User: The target is a cold-shock protein from Bifidobacteriaceae: MPSGRVRWFDAKKGFGFIESDDGHDVFLPQTALPKDTRDVRKGAKVEYSVIDGSKGPVAMDVTFVKSAPSLVKATRPKPDDMSAIVEDLIKLLDSAGNQLRRHRYPSASDSKKLATLLRAVADNFDVQE

The starting design is a 94-residue minibinder: SSPELNRVFFGIITQMILLEGIKLFYLNAPERFSSEEERRREFERFAIENYGMTPEEARRLFELLRKFHERIKKNPNLTDEELSEEVRKLLAEQ

Where is the site?

Advisor: It mainly spans the target's Phe64 to Thr75 and the helices bearing Leu92 and Leu117, mixing hydrophobic and charged residues. The starting design has no reliable pose. All structures and binding outcomes here are computed, not measured.

User: Would the binder variant Arg7→Phe + Gly52→Trp, in helix 1 and a loop, outcompete the start?

Advisor: Neither old residue has dependable contacts to go by. Plausibly the variant would lose. It also lacks a reliable pose, so contacts cannot explain why. The start remains the working design.

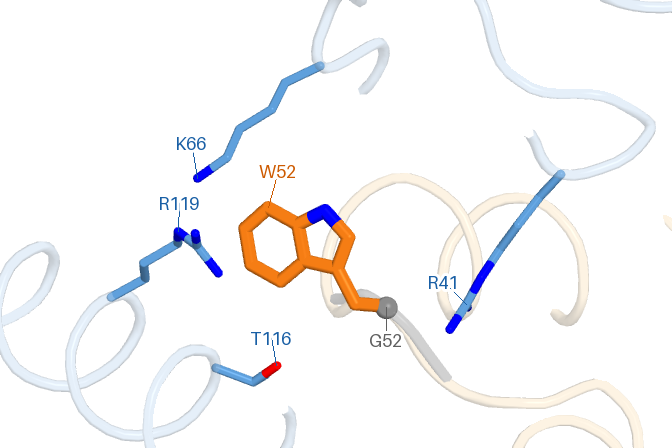
Gly52→Trp (old side chain gray, new orange) with target Arg41, Lys66, Thr116 and Arg119 (blue). Throughout, dashed lines are the polar contacts of just the one model drawn; only those that persist from model to model count as bonds in the text.

User: Is Ile13→Met, in helix 1, likely to strengthen binding?

Advisor: Yes, likely by a lot, and it becomes the working design. A pose emerges with Met13 against target Thr116 and Ala120. Flexible, unbranched methionine may fit where isoleucine cannot.

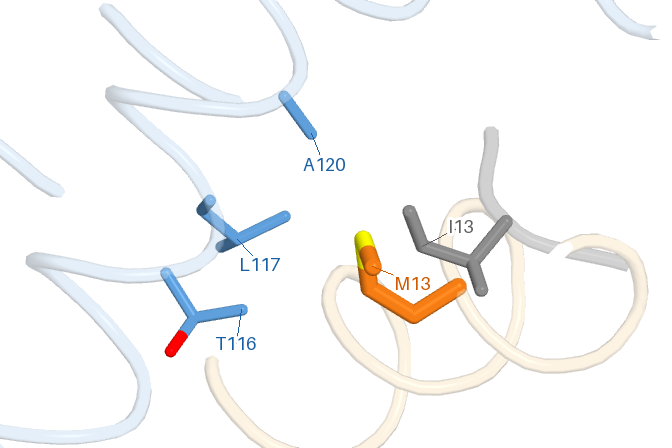
Ile13→Met with target Thr116, Leu117 and Ala120.

User: Binder Tyr51 in helix 2 rests on target Thr116, while Asp80 in helix 4 hydrogen-bonds to target Ser70 and touches Leu71. Would Tyr51→Gln + Asp80→Tyr change binding?

Advisor: Yes, predicted binding is far weaker, with no dependable pose. Losing either the ring's packing or the hydrogen bond could be responsible.

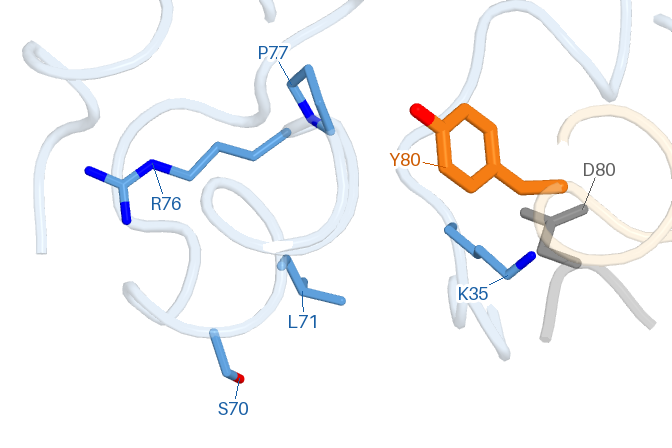
Asp80→Tyr with target Ser70, Leu71 and Arg76.

User: Binder Gln15 in helix 1 touches target Thr75. Would Gln15→Lys + Asp80→Pro outcompete the working design?

Advisor: No, plausibly it would lose badly. Its placement is uncertain. Proline cannot supply aspartate's hydrogen bond, though lysine may share the blame.

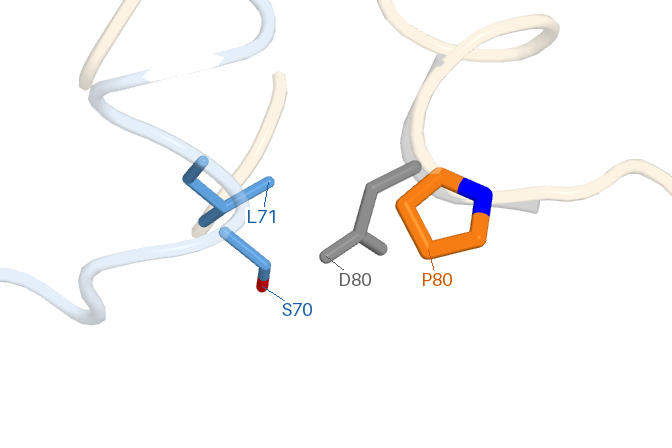
Asp80→Pro with target Ser70 and Leu71.

User: Binder Asn28 in helix 1 has no stable contact, and loop residue Arg32 sits near the target's like-charged Arg7. Is Asn28→Asp + Arg32→Ala likely to help?

Advisor: No, it is probably neutral and is not kept. Asp28 forms a salt bridge with target Arg5, and Ala32's backbone bonds to target Lys42. More salt bridges appear and Met13 leaves target Thr116, for no net gain.

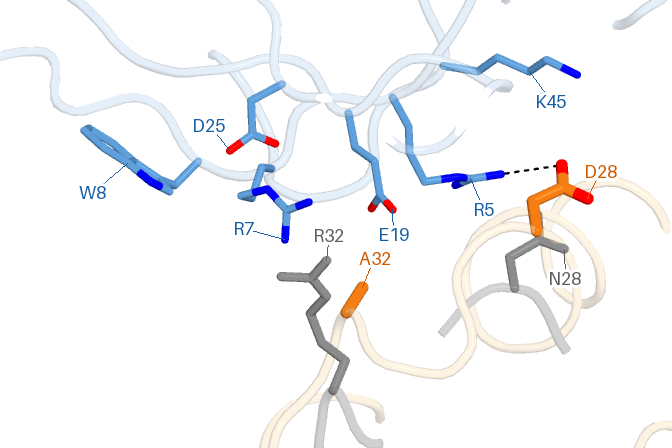
Asn28→Asp + Arg32→Ala with target Arg5, Arg7 and Trp8.

User: Binder Phe25 in helix 1 lacks a regular partner, whereas Tyr51 meets target Thr116. Would Phe25→Arg + Tyr51→Phe bind any differently?

Advisor: Yes, far more weakly in the prediction, without a settled pose. Arginine might disturb the binder's fold, or tyrosine's hydroxyl might matter.

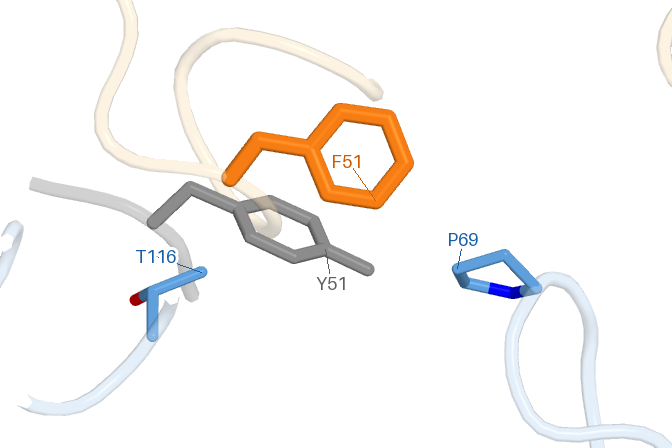
Tyr51→Phe with target Pro69 and Thr116.

User: Back at unengaged Asn28 and at Arg32, near target Arg7, would Asn28→Phe + Arg32→Lys beat the working design?

Advisor: No, plausibly it would lose heavily. No reliable pose remains, and the old contacts do not explain why.

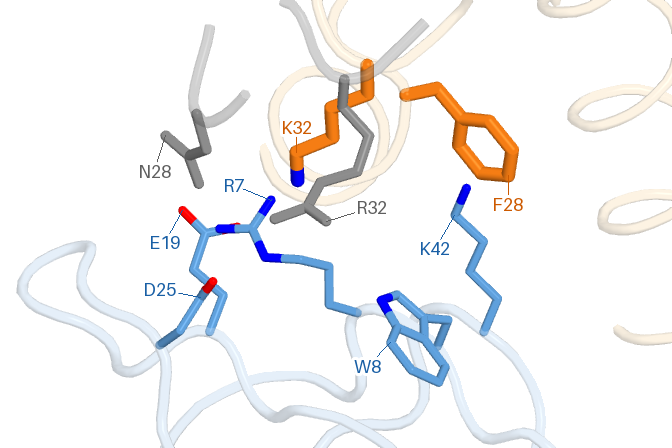
Asn28→Phe + Arg32→Lys with target Arg7, Trp8 and Lys42.

User: Binder Glu20 in helix 1 hydrogen-bonds to target Ser67. Is Glu20→Asp likely to strengthen binding?

Advisor: No, it probably weakens it greatly. The pose shifts, Asp20 engages target Lys73 and Ala74's backbone, and links to target Asp88 and Asp110 disappear. The charge is unchanged, so aspartate may simply be too short for the earlier arrangement.

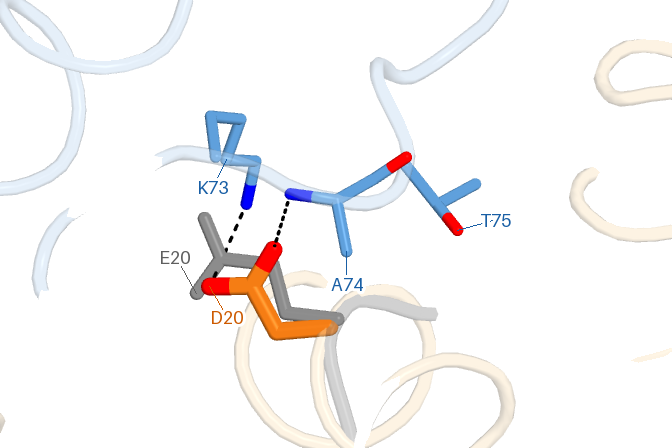
Glu20→Asp with target Lys73, Ala74 and Thr75.

User: Binder Glu4 in helix 1 lies near target Asp88, and loop residue Met53 grazes target Lys113. Would Glu4→Leu + Met53→Leu change binding?

Advisor: Yes, predicted binding is stronger, and both edits join the working design. Leu4 nestles against target Asp88, Lys91 and Leu92, while Leu53 still only grazes Lys113. Binder Ile12 moves from target Leu117 to Met82 and Val121. Relieving repulsion between two acids is a plausible reason, though neither edit is tested alone.

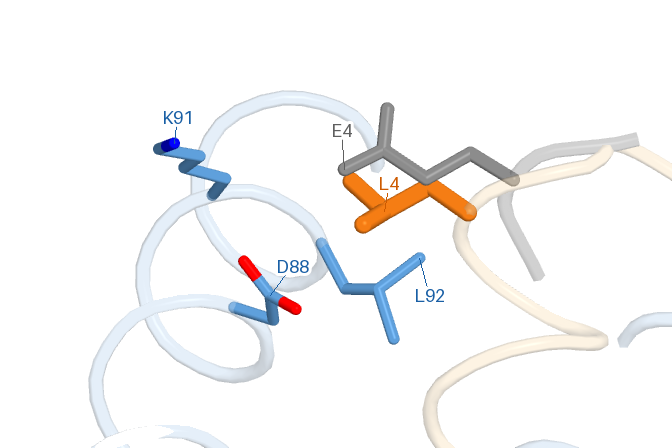
Glu4→Leu with target Asp88, Lys91 and Leu92.

User: In helix 1, binder Leu5 lies against target Leu92, Asp110 and Lys113, and Glu20 bonds to target Ser67. Would Leu5→Lys + Glu20→Gln outcompete the working design?

Advisor: No, plausibly it would fall far behind, with no clear pose. A positive charge beside target Leu92 and Lys113 may be costly, as may neutralizing Glu20.

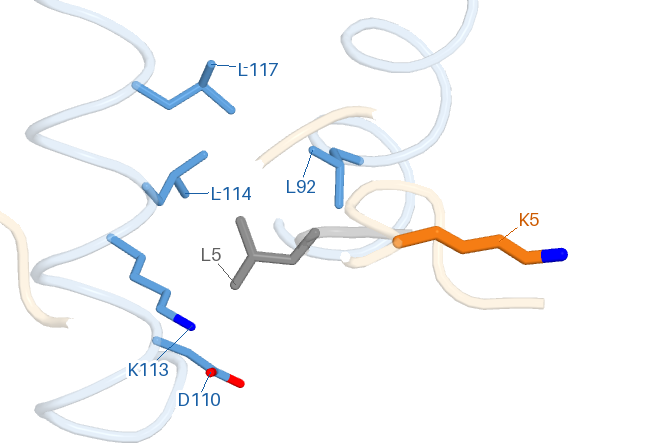
Leu5→Lys with target Leu92, Asp110 and Lys113.

User: Binder Asn50 in helix 2 brushes target Lys45, Lys112 and Thr116, and Glu57 in helix 3 forms a salt bridge with target Lys113. Is Asn50→Ser + Glu57→Ala likely to help?

Advisor: No, it probably weakens binding sharply. Neither new residue holds a contact, and binder Ser1 loses its bond to target Asp110. The missing salt bridge is a likely contributor.

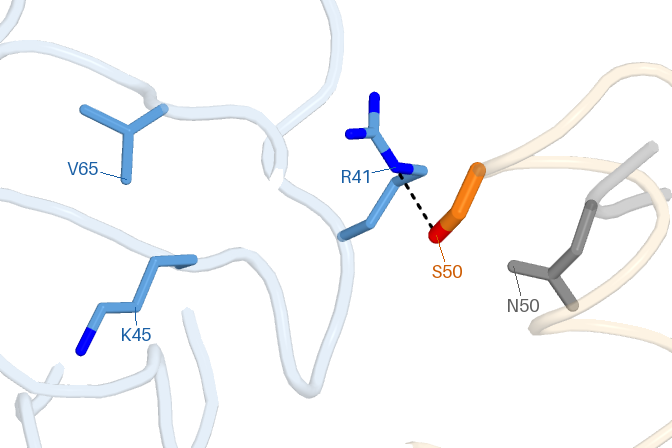
Asn50→Ser with target Arg41, Lys45 and Val65.

User: Along helix 1, Leu5 meets the target's Leu92 patch, and binder Met16 covers target Ser67, Leu71 and Val72. Would Leu5→His + Met16→Glu bind differently?

Advisor: Yes, it is expected to bind far more weakly, and its pose is unresolved. Both edits bring polar groups to hydrophobic surfaces, where shedding water is probably costly.

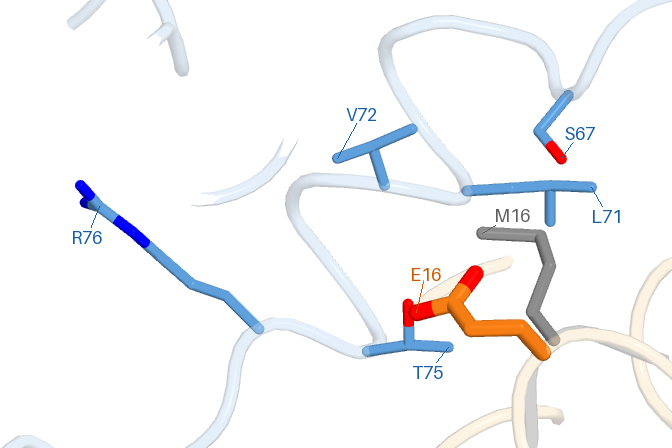
Met16→Glu with target Ser67, Leu71 and Val72.

User: Binder Ile12 in helix 1 touches target Met82 and Val121, while Asn50 makes only glancing contacts. Would Ile12→Thr + Asn50→Arg beat the working design?

Advisor: Yes, plausibly it would, and both edits carry forward. Thr12 sits on target Leu117, and Arg50 hydrogen-bonds to the backbone of target Phe64 and Lys66, although Leu4 leaves target Asp88 and Lys91. Arginine's reach may add an anchor, or the smaller threonine may fit better.

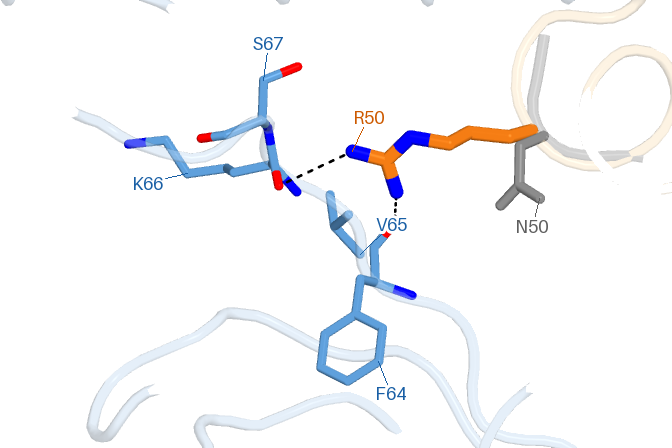
Asn50→Arg with target Phe64, Val65, Lys66 and Ser67.

User: Binder Leu4 now rests on target Leu92, and Asn28's backbone bonds to target Arg38. Is Leu4→Lys + Asn28→Arg likely to strengthen binding?

Advisor: No, it is probably neutral, so the working design stands. Lys4 only skims Leu92, and Arg28 has no lasting contact. This suggests that avoiding an acid at position 4 matters more than leucine's packing.

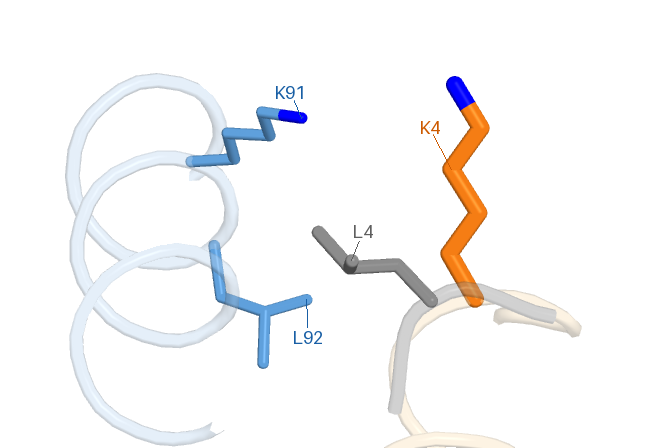
Leu4→Lys with target Lys91 and Leu92.

User: In the binder's loops, Phe33 has no consistent contact and Leu53 grazes target Lys113. Would Phe33→Tyr + Leu53→Lys change binding?

Advisor: Yes, modelled binding is far weaker, with no trustworthy pose. Lys53 might repel target Lys113, or either edit might unsettle the fold.

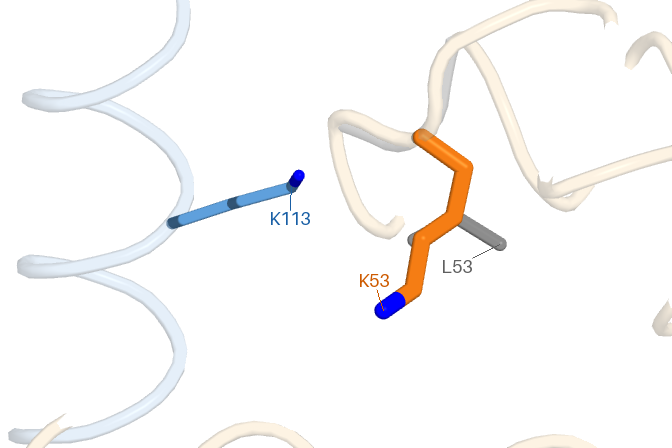
Leu53→Lys with target Lys113.

User: In helix 4, binder Asp80 bonds to target Ser70, and Ser84 to the backbone of target Ala74. Would Asp80→Thr + Ser84→Met outcompete the working design?

Advisor: No, plausibly it would lose by a wide margin. Thr80 just brushes target Leu71 and Ala74, and Met84 leans on target Thr75. That packing apparently cannot replace the lost hydrogen bonds.

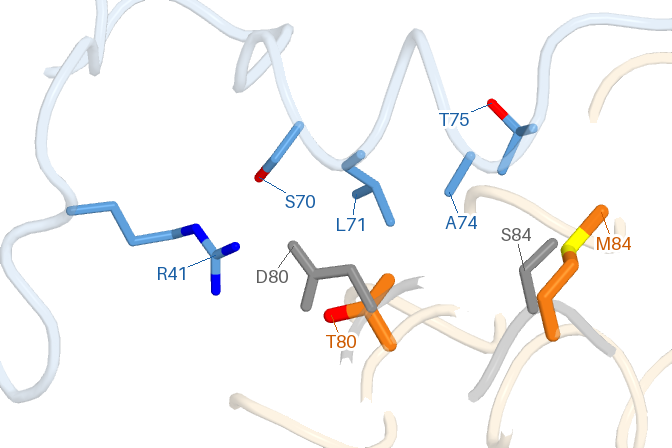
Asp80→Thr + Ser84→Met with target Ser70, Leu71, Ala74 and Thr75.

User: In helix 1, binder Met13 touches target Ala120, and Lys23 lies on target Leu71. Is Met13→Tyr + Lys23→Met likely to help?

Advisor: No, it probably weakens binding greatly, and the pose becomes uncertain. Tyrosine may be too bulky beside Ala120, but its effect cannot be separated from that of Met23.

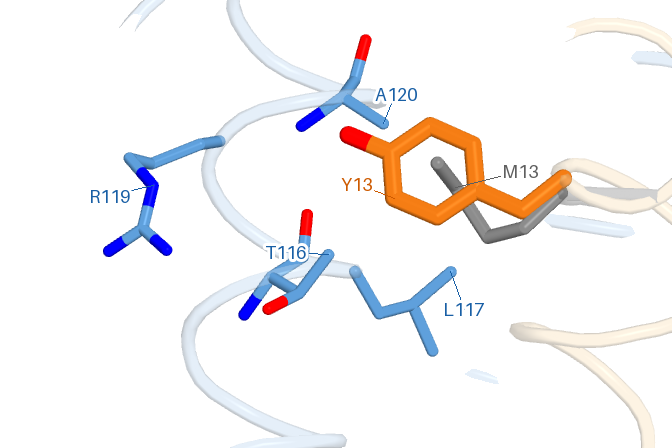
Met13→Tyr with target Thr116, Leu117, Arg119 and Ala120.

User: Which design ranks best overall?

Advisor: The one carrying Glu4→Leu + Ile12→Thr + Ile13→Met + Asn50→Arg + Met53→Leu. It has a confidently modelled interface and is predicted to bind far better than the start: SSPLLNRVFFGTMTQMILLEGIKLFYLNAPERFSSEEERRREFERFAIERYGLTPEEARRLFELLRKFHERIKKNPNLTDEELSEEVRKLLAEQ

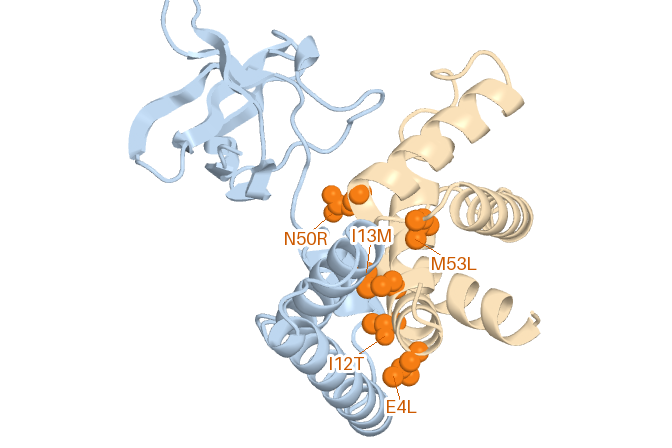
The final complex, with the target pale blue, the binder pale orange and side chains that differ from the start as orange spheres.

User: What does this target want from a binder?

Advisor: The predictions favor a largely hydrophobic face on helix 1. Binder Leu5, Val8, Phe9 and Thr12 cover the surface around target Leu92, Lys113 and Leu117, while Met16 covers target Leu71 and Val72. Flexible Met13, against target Ala120, is the only gain traced to a single edit.

Around that face, they favor binder Tyr51 on target Thr116 and polar anchors of suitable reach: Glu20 to target Ser67, Glu57 to target Lys113, Asp80 to target Ser70, and Arg50 and Ser84 to the target's backbone.

They disfavor shortening Glu20. Less certainly, since the evidence comes from paired edits, they also disfavor an acid at binder position 4, polar residues at 5 or 16, a bulky ring at 13, lysine at 53, and giving up the polar anchors.